A binder for this site has to cover exposed hydrocarbon while satisfying the polar groups scattered through it. Prolines and valines lie among charged side chains and bare backbone, and burying a polar group without a partner is costly. The target is a nucleotidyltransferase domain-containing protein from Methanomicrobiales, and the binder is a nanobody. All structures and outcomes here come from computation, not experiment.

The target sequence is: MKEPDSLKSISVLTPSVLQVIIRRIVAATNPDKIILFGSYATGKPDKDSDLDLLVIMHSSEPRHRRAPIINRALAGLLIPKDILVYTPEEIEEWKDVPLAFITQVMKTGVVVYDKKQKVSEPGPV

The starting nanobody is: QVQLVESGGGLVQAGGSLRLSCAASGSIGRIIAMGWYRQAPGKERELVAAINIHGITNYADSVKGRFTISRDNAKNTVYLQMNSLKPEDTAVYYCNFITLELDGDYYGLIIYWGKGTPVTVSS

A model of the two together, with the target as the first chain:
């Protein structure tokens, strides 16, 4: 029995792909945290799902300059992905606004890298 | 070697109930989400229900109010209570677990799938 097309992206996502992504982001940006969110974090991935990552890092750059550095570091990885970059100050600014997109990401996401705990247990933010 | 084992499928009359279970065997990493999918002959596999590490549940519209997903984290087990079953619920039901597995300094993402358990709802 063939696996349906809507689930093929889930079957091809291997443990090493996330590791490579995290390692490259850490090397490029030295972030405070990386948070997995979206369909993979909620258990609903399908063939069209992006791997959604929030990178929390200090930056004096305007927002439009933050993602390109990460996208260059991830060049050659063909998995669909969506990378958001916020500063800790931006996270704090929105933390008490329940309808803000970033607040929902923090509420539903899973920490996959934390600089302060080099090997952190995955779990709620 | 991690394997997911579904149980609880079978033949039931319309209006009846079944409870599916799915348990992980072996040493599994940190489970961040569990779900149930189904595939009827000639159709694509579709999401039925999912529950994540935060306890947030999601259901396909076609099963809302009739199906309930739950979990037992101590047993690495996910359940699907299926009530008010209809012939259109006939399918092979698959569970999945989405996990984070530590390998060296970084986590990898692994998705495990069960082999499937058939459910037939007779009219």
């Amino acid at each position: 029995m063939k696996e349906p097309d809507s689930l093929k992206s889930i079957s091809v996502l291997t443990p090493s792909v996330l590791q490579v992504i995290i390692r490259r982001i850490v090397a490029a940006t030295n972030p405070d945290k990386i948070i997995l969110f979206g369909s993979y974090a909620t258990g609903k991935p399908d063939k069209d799902s992006d791997l959604d990552l929030l990178v929390i890092m200090h930056s004096s750059e305007p927002r439009h300059r933050r993602a390109p550095i990460i996208n260059r570091a991830l060049a050659g990885l063909l998995i669909p992905k969506d990378i958001l970059v916020y500063t800790p100050e931006e996270i704090e600014e929105w933390k008490d606004v329940p309808l803000a997109f970033i607040t929902q990401v923090m509420k539903t996401g899973v920490v996959v890298y934390d600089k302060k705990q080099k090997v952190s247990e995955p779990g709620p933010v | 070697q991690v394997q997911l084992v579904e149980s609880g499928g079978g033949l039931v009359q319309a209006g009846g109930s079944l409870r599916l279970s799915c348990a992980a065997s072996g040493s599994i990493g940190r489970i961040i989400a569990m779900g149930w999918y189904r595939q009827a002959p000639g159709k694509e596999r579709e999401l039925v229900a999912a529950i994540n590490i935060h306890g947030i549940t999601n259901y396909a519209d076609s099963v809302k109010g009739r199906f309930t997903i739950s979990r037992d984290n101590a047993k690495n087990t996910v359940y699907l209570q299926m009530n008010s079953l209809k012939p259109e619920d006939t399918a092979v039901y698959y569970c999945n677990f989405i996990t984070l597995e530590l390998d060296g300094d970084y986590y990898g993402l692994i998705i495990y799938w069960g082999k499937g358990t058939p459910v037939t709802v007779s009219s």

Numbering runs sequentially along each chain, without an antibody scheme. Substitutions are always in the binder, and each design is compared with the working design, the best so far.

We begin with Arg30→Ser in CDR1, Asn58→Tyr in CDR2 and Asp103→Glu in CDR3. Arg30 packs on target Pro122 and hydrogen-bonds to its backbone, while Asn58 touches target Lys44 and Asp103 touches target Gln19. Would you estimate that binding strengthens, weakens or holds? It strengthens, by this estimate, and this becomes the working design. Ser30 has no steady contact, Glu103 keeps a backbone hydrogen bond to Gln19, and Tyr58 lies against Lys44. A ring may cover lysine's hydrocarbon stem better, though no substitution is isolated.

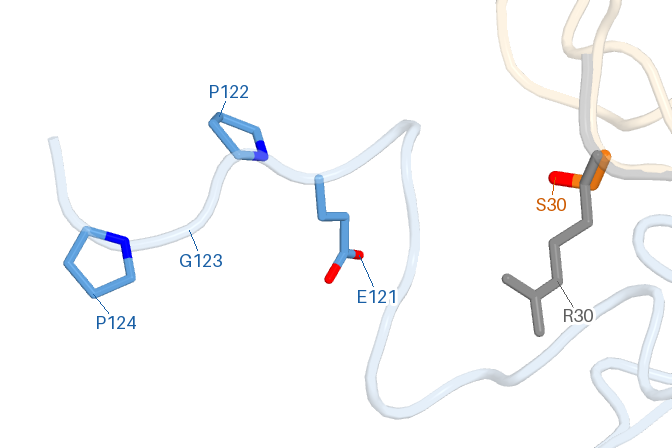
Arg30→Ser near target Pro122 and Gly123, with the old side chain gray, the new one orange and target residues blue. Throughout, dashed lines are the polar contacts of just the one model drawn; a bond that most other predictions lack is treated as absent in the text.

Ser30→Tyr changes that idle serine, alongside Ile53→Leu in CDR2, where isoleucine grazes target Val110. How does this variant stack up against the working design? It comes out ahead in predicted binding, and both are kept. Tyr30 rests on target Pro122 and Gly123, and Leu53 on Val110 and Pro124, although binder Leu102 loosens from target Val119. Together they probably give the proline-rich tail a better nonpolar cover.

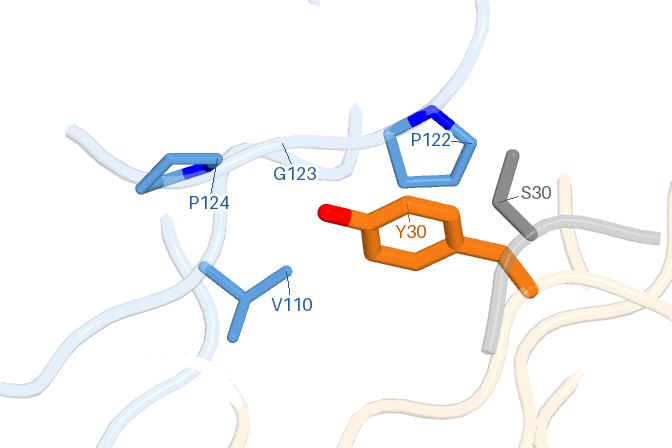
Ser30→Tyr with target Pro122, Gly123 and Pro124.

Leu100 in CDR3 sits against target Val112 and Pro122. Is Leu100→Phe expected to enhance or reduce affinity? It is expected to reduce it sharply, so leucine stays. No reliable binding arrangement emerges, perhaps because the space fits leucine's shape too closely to accept a ring.

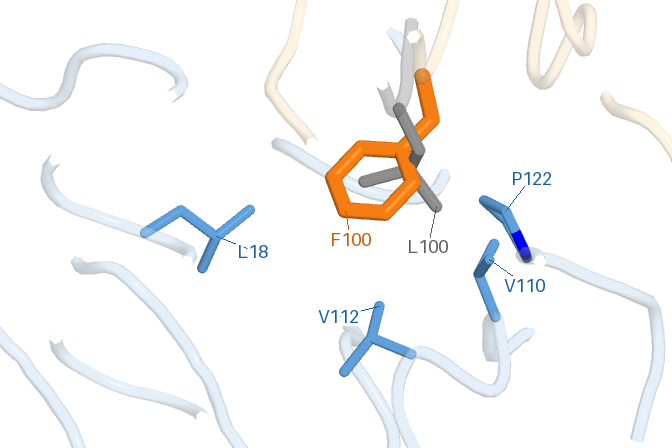
Leu100→Phe with target Val112 and Pro122.

Next come Met34→Thr, Leu102→Tyr, Glu103→Leu and Tyr112→Leu. Met34 and Tyr112 have no steady target contact, Leu102 brushes target Val119, and Glu103, as now modelled, touches target Pro15 and hydrogen-bonds to the Ser16 backbone. Does this set help or hurt? It helps predicted binding, and all four carry forward. Leu103 packs on target Pro15 and Gln19, Tyr102 skims target Lys118 and Val119, and the other two remain out of contact. Binder Asp105 gains a hydrogen bond to Gln19 and a salt bridge with target Arg23. Removing a neighboring negative charge may let it settle there, but the credit cannot be divided.

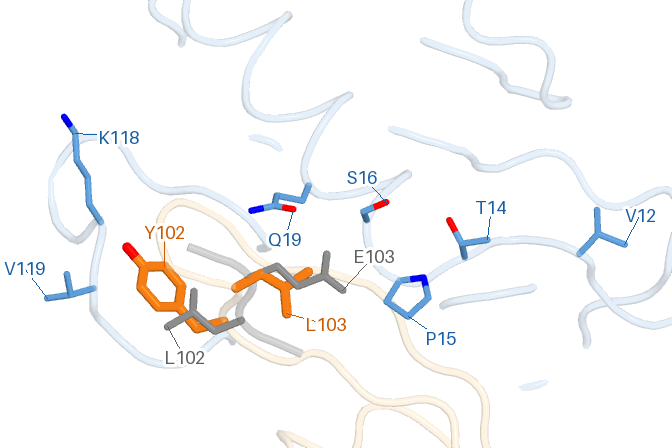
Glu103→Leu and Leu102→Tyr with target Pro15, Ser16, Gln19 and Val119.

Asn52 in CDR2 leans on target Thr42. What is your estimate for Asn52→Ser: stronger, weaker or unchanged binding? Stronger, by this estimate, and serine joins the working design. It still touches Thr42, and binder Ile56 now packs on target Thr108. The smaller side chain may let the loop sit closer.

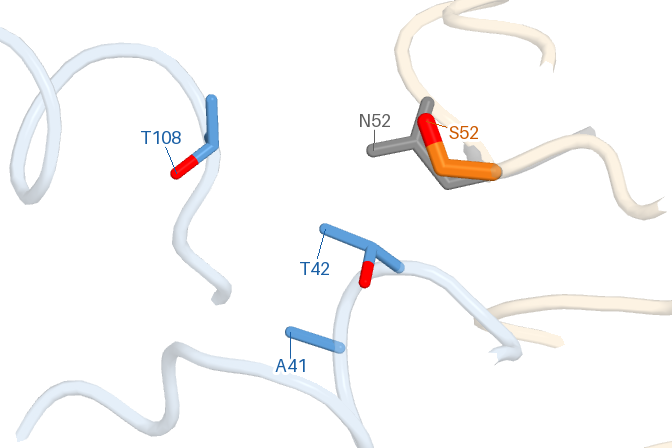
Asn52→Ser with target Ala41, Thr42 and Thr108.

Ile32→Lys, Ser52→Thr and Leu100→Met alter residues touching, respectively, target Val110, Thr42 and the Val112–Pro122 pair. Where does this design stand against the working one? It falls far behind in the prediction, with no dependable pose. A charge against valine is a plausible cause, though threonine's extra methyl or methionine's different shape could also matter.

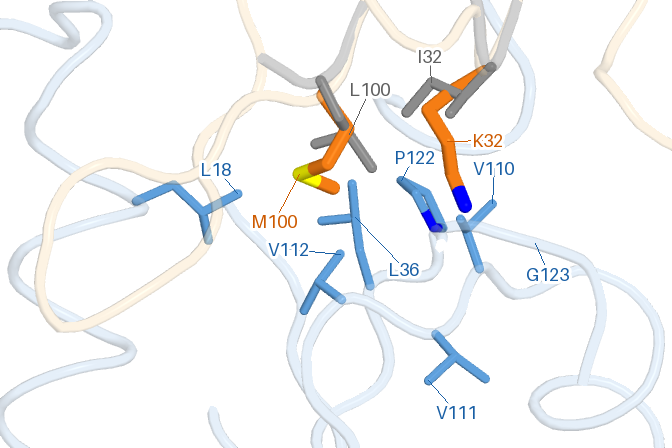
Leu100→Met and Ile32→Lys laid onto the earlier pose, with target Val110, Val112 and Pro122.

Consider Tyr30→Val, Ser52→Leu and His54→Arg. Tyr30 covers the target's tail and Ser52 meets target Thr42. His54, in CDR2, hydrogen-bonds to the backbone of target Lys107, Thr108 and Gly109 and packs on Thr108 and Pro124. Should we expect higher or lower affinity? Much lower is expected, and the complex cannot be modelled with confidence. Leucine may crowd Thr42, and arginine may miss the geometry of histidine's bonds.

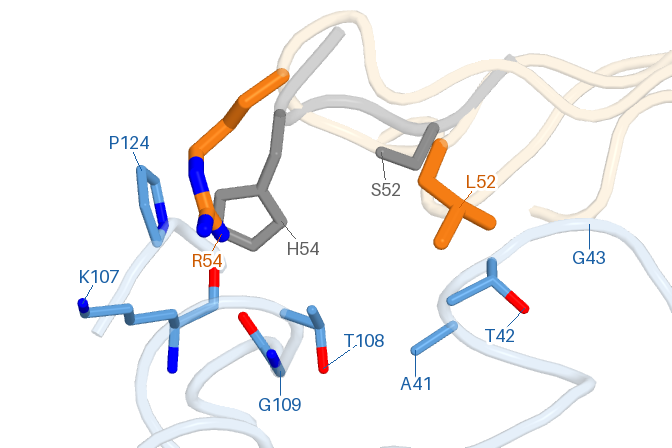
His54→Arg and Ser52→Leu laid onto the earlier pose, with target Thr42, Lys107, Thr108 and Gly109.

Asp105 in CDR3 hydrogen-bonds to target Gln19 and pairs with target Arg23. Would you say Asp105→Arg hurts or helps? It hurts predicted binding, so aspartate stays. Arg105 finds no steady partner, and binder Tyr106 loses target Val26. Replacing an attractive charge pair with two positive charges is the likely reason.

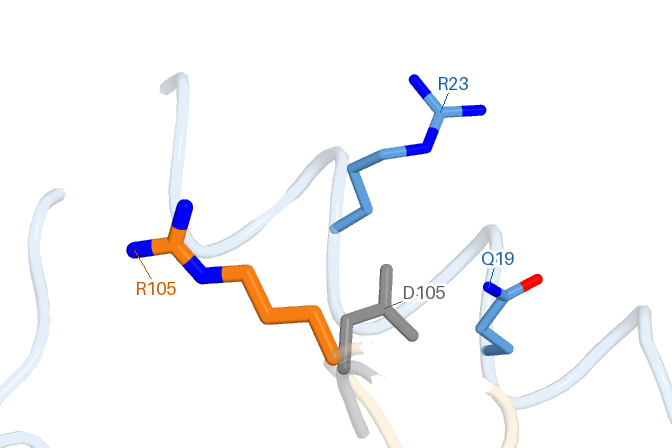
Asp105→Arg with target Gln19 and Arg23.

Ala33 in CDR1 lightly touches target Tyr40 through Gly43, while Tyr106 in CDR3 spreads over target Gln19, Ile22, Arg23, Val26 and Tyr113. Do Ala33→Gly and Tyr106→Ile strengthen, weaken or preserve binding? They weaken it greatly, by this estimate, leaving no trustworthy pose. Isoleucine probably cannot span the surface that tyrosine covers, and glycine may also loosen CDR1.

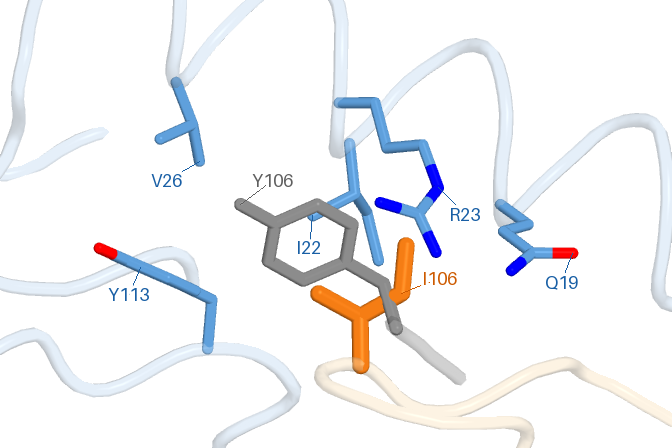
Tyr106→Ile with target Gln19, Ile22, Arg23, Val26 and Tyr113.

Now take Leu53→Trp, Leu103→Asp and Asp105→Pro. Leu53 bridges target Val110 and Pro124, the other two hold target Gln19, and Asp105 also binds target Arg23. Is this variant ahead of the working design or behind it? It is predicted to be behind. Trp53 lies along target Pro122 to Pro124 but leaves Val110, Asp103 retains only a backbone bond to Gln19, and Pro105 forms no salt bridge. Losses at both ends of the site probably outweigh the larger ring's contacts.

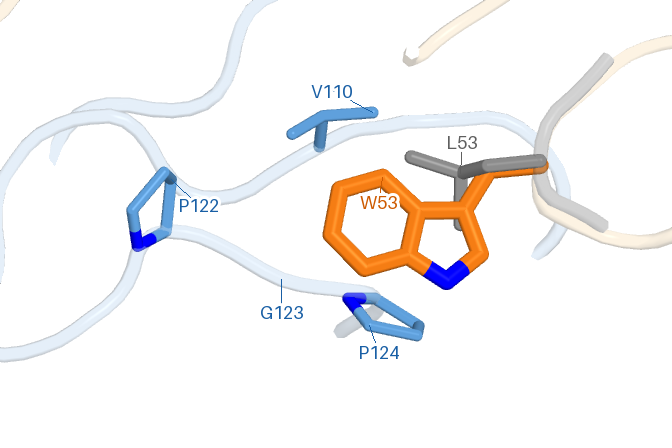
Leu53→Trp with target Val110, Pro122, Gly123 and Pro124.

Another design combines Tyr30→Arg, His54→Lys, Leu103→Asp and Ile110→Val. The old residues contact, in order, the target's tail, its Lys107–Gly109 backbone, Gln19 and Pro15. Is the expected effect on affinity enhancing or reducing? It is expected to be strongly reducing. Val110 of the binder still meets Pro15 and Asp103 hydrogen-bonds to Gln19, but Arg30 has no steady contact, Lys54 bonds only to Lys107, and binder Leu53 loses its packing. The flexible, charged replacements seem unable to hold the surface that the rings held.

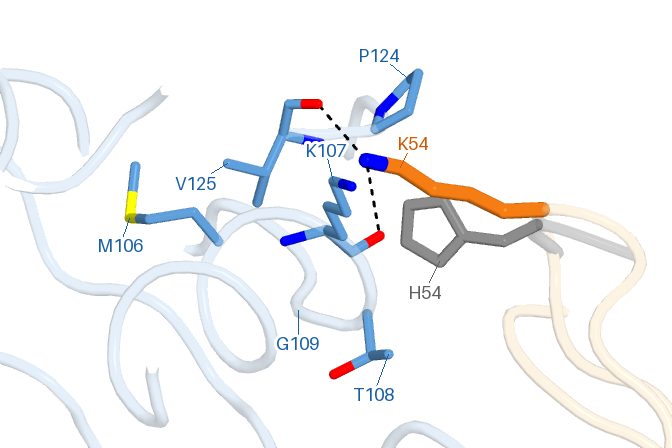
His54→Lys with target Lys107, Thr108, Gly109 and Pro124.

In CDR3, Tyr107 packs on target Ser120 and Pro122 and hydrogen-bonds to the Ser120 and Gln19 backbones. Leu109 packs on target Leu18 and Tyr40, with a backbone bond to Pro15. Do Tyr107→Asn and Leu109→Phe help or hurt? They hurt predicted binding badly. Asn107 bonds to the backbone of target Val112 and Ser120, and Phe109 also reaches target Leu13, Leu36 and Leu51. Yet the backbone bonds these positions made to Gln19 and Pro15 vanish, and binder Leu53 and Tyr37 lose contacts. The new local fit may displace the rest of the binder.

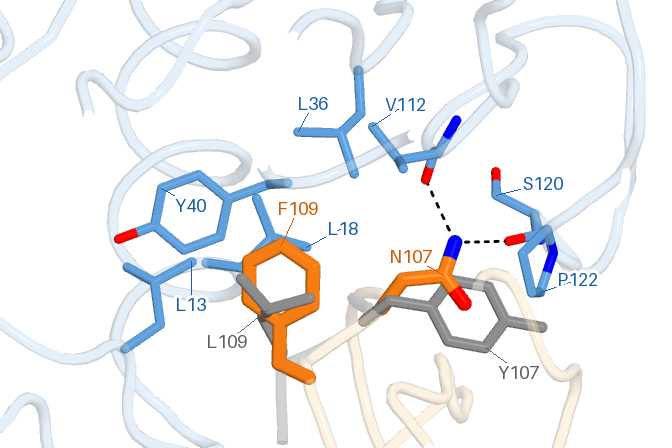
Tyr107→Asn and Leu109→Phe with target Leu18, Tyr40, Val112 and Ser120.

Ile32→Val, Ala33→Leu and Ser52→Leu change residues facing target Val110, the Tyr40–Gly43 stretch and Thr42, respectively. Would you estimate stronger, weaker or similar binding? Far weaker, by this estimate, with no credible pose. Two leucines probably overfill the space that alanine and serine occupied, though the shortened residue 32 may contribute.

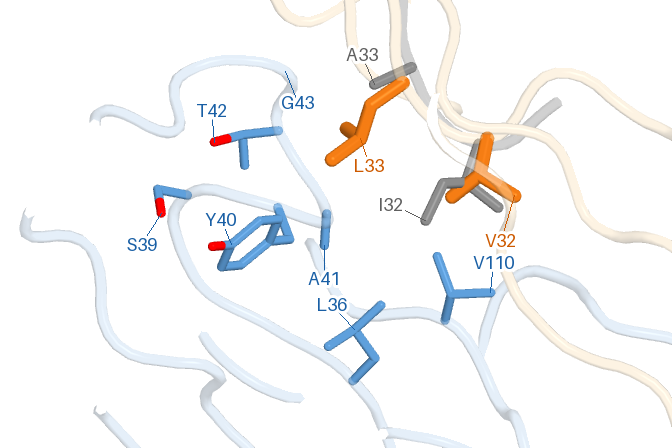
Ala33→Leu and Ile32→Val laid onto the earlier pose, with target Tyr40 to Gly43 and Val110.

Tyr107→Glu comes alone, replacing the ring on target Ser120 and Pro122. How does it compare with the working design? It trails far behind in predicted binding, and its placement is uncertain. Together with the asparagine variant, this suggests that a smaller polar side chain cannot replace the ring's packing.

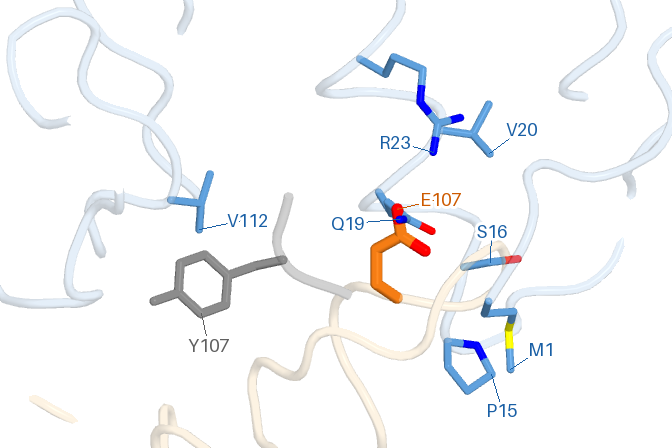
Tyr107→Glu laid onto the earlier pose, with target Gln19, Arg23 and Val112.

Tyr102 in CDR3 now rests on target Val119. Do you expect Tyr102→His to raise or lower affinity? It is expected to lower it, so tyrosine stays. His102 still touches Val119, but binder Asp105 loses target Gln19 and binder His54 loses its bond to target Thr108. The local contacts do not explain these more distant changes.

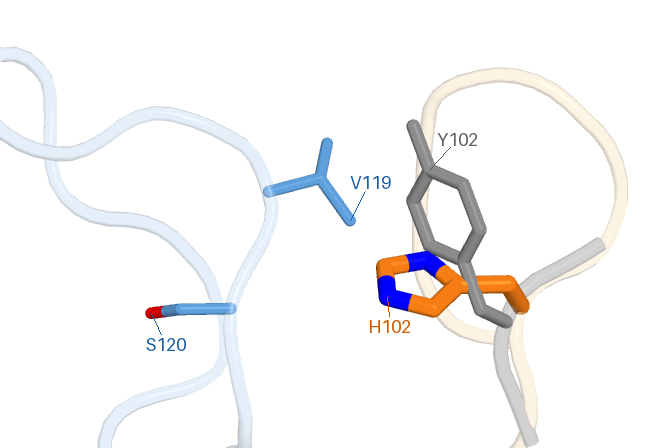
Tyr102→His with target Val119 and Ser120.

Ile110 in CDR3 packs on target Pro15. Does Ile110→Leu help or hurt? Neither, as predicted binding is about the same, and isoleucine is retained. Leucine keeps the Pro15 contact, and binder Leu103 adds one with target Ser16. Either isomer seems to supply enough nonpolar surface.

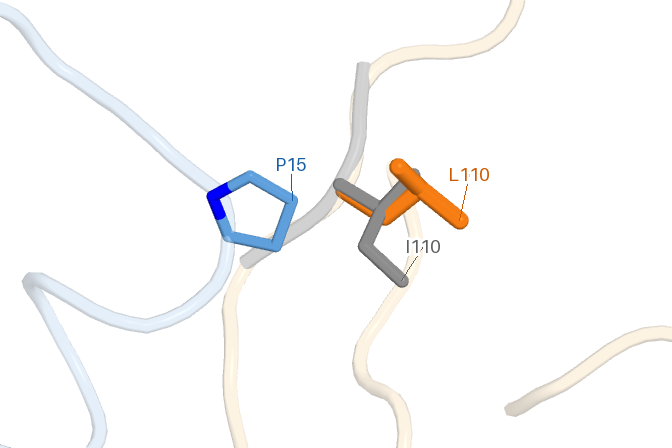
Ile110→Leu with target Pro15.

Tyr30→Ile and Leu53→Phe change the residues covering target Pro122, Gly123, Pro124 and Val110, while Asp105→Pro changes the partner of target Gln19 and Arg23. Does binding strengthen, weaken or hold? It weakens, by this estimate. Ile30 touches only Pro122, Phe53 trades Val110 for Gly123, and Pro105 barely reaches Gln19. Binder His54 also loses bonds. As with tryptophan, a ring at 53 may disturb CDR2, but both designs also lack the salt bridge.

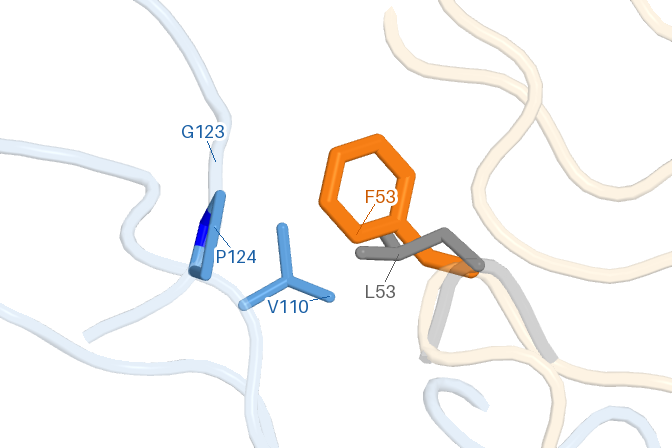
Leu53→Phe with target Val110, Gly123 and Pro124.

Leu100→Glu, Leu103→Pro and Leu109→Gln replace CDR3 leucines that touch, respectively, target Val112 and Pro122, Gln19, and Leu18 and Tyr40. How does this variant measure up? It is predicted to be far behind. The binder adopts a different pose, with Glu100 and Pro103 lacking steady contacts and Gln109 bonding to target Arg63 and Phe101. Losing so much nonpolar surface probably removes what held CDR3 in the original site.

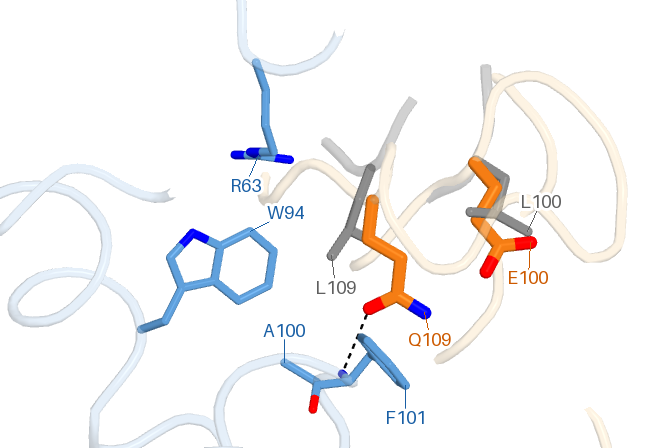
Leu109→Gln and Leu100→Glu, with the old binder laid onto the new pose near target Arg63 and Phe101.

The best design overall is the one completed by Asn52→Ser. Relative to the start, it carries Tyr30, Thr34, Ser52, Leu53, Tyr58, Tyr102, Leu103 and Leu112, and it is predicted to bind far better, with a confidently modelled interface.

Its sequence is: QVQLVESGGGLVQAGGSLRLSCAASGSIGYIIATGWYRQAPGKERELVAAISLHGITYYADSVKGRFTISRDNAKNTVYLQMNSLKPEDTAVYYCNFITLEYLGDYYGLIILWGKGTPVTVSS

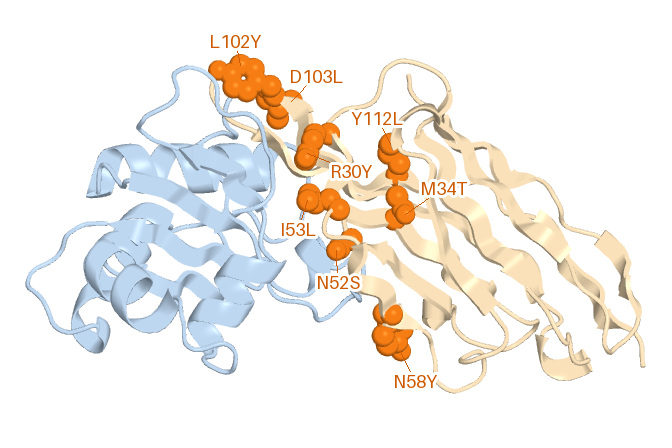
The whole final complex, with the target pale blue, the binder pale orange and side chains that differ from the start as orange spheres.

The predictions favor a CDR3 that supplies well-fitted nonpolar surface: Leu100 against target Val112 and Pro122, Leu109 against target Leu18 and Tyr40, and tyrosines at 102, 106 and 107. Along the target's Gln19–Arg23 helix, they favor binder Leu103 beside a negatively charged Asp105. Binder position 110 accepts isoleucine or leucine.

In the other loops, the favored arrangement puts binder Tyr30, Ile32 and Leu53 over target Val110 and the proline-rich tail, binder His54 against the target's Lys107–Gly109 backbone, and small Ala33 and Ser52 near target Thr42. Several of these preferences rest on combined substitutions and are less certain. The predictions argue against extra bulk at binder positions 33, 52 and 100, positive charge opposite target Arg23, and replacing the interface's rings and leucines with charged or small polar side chains.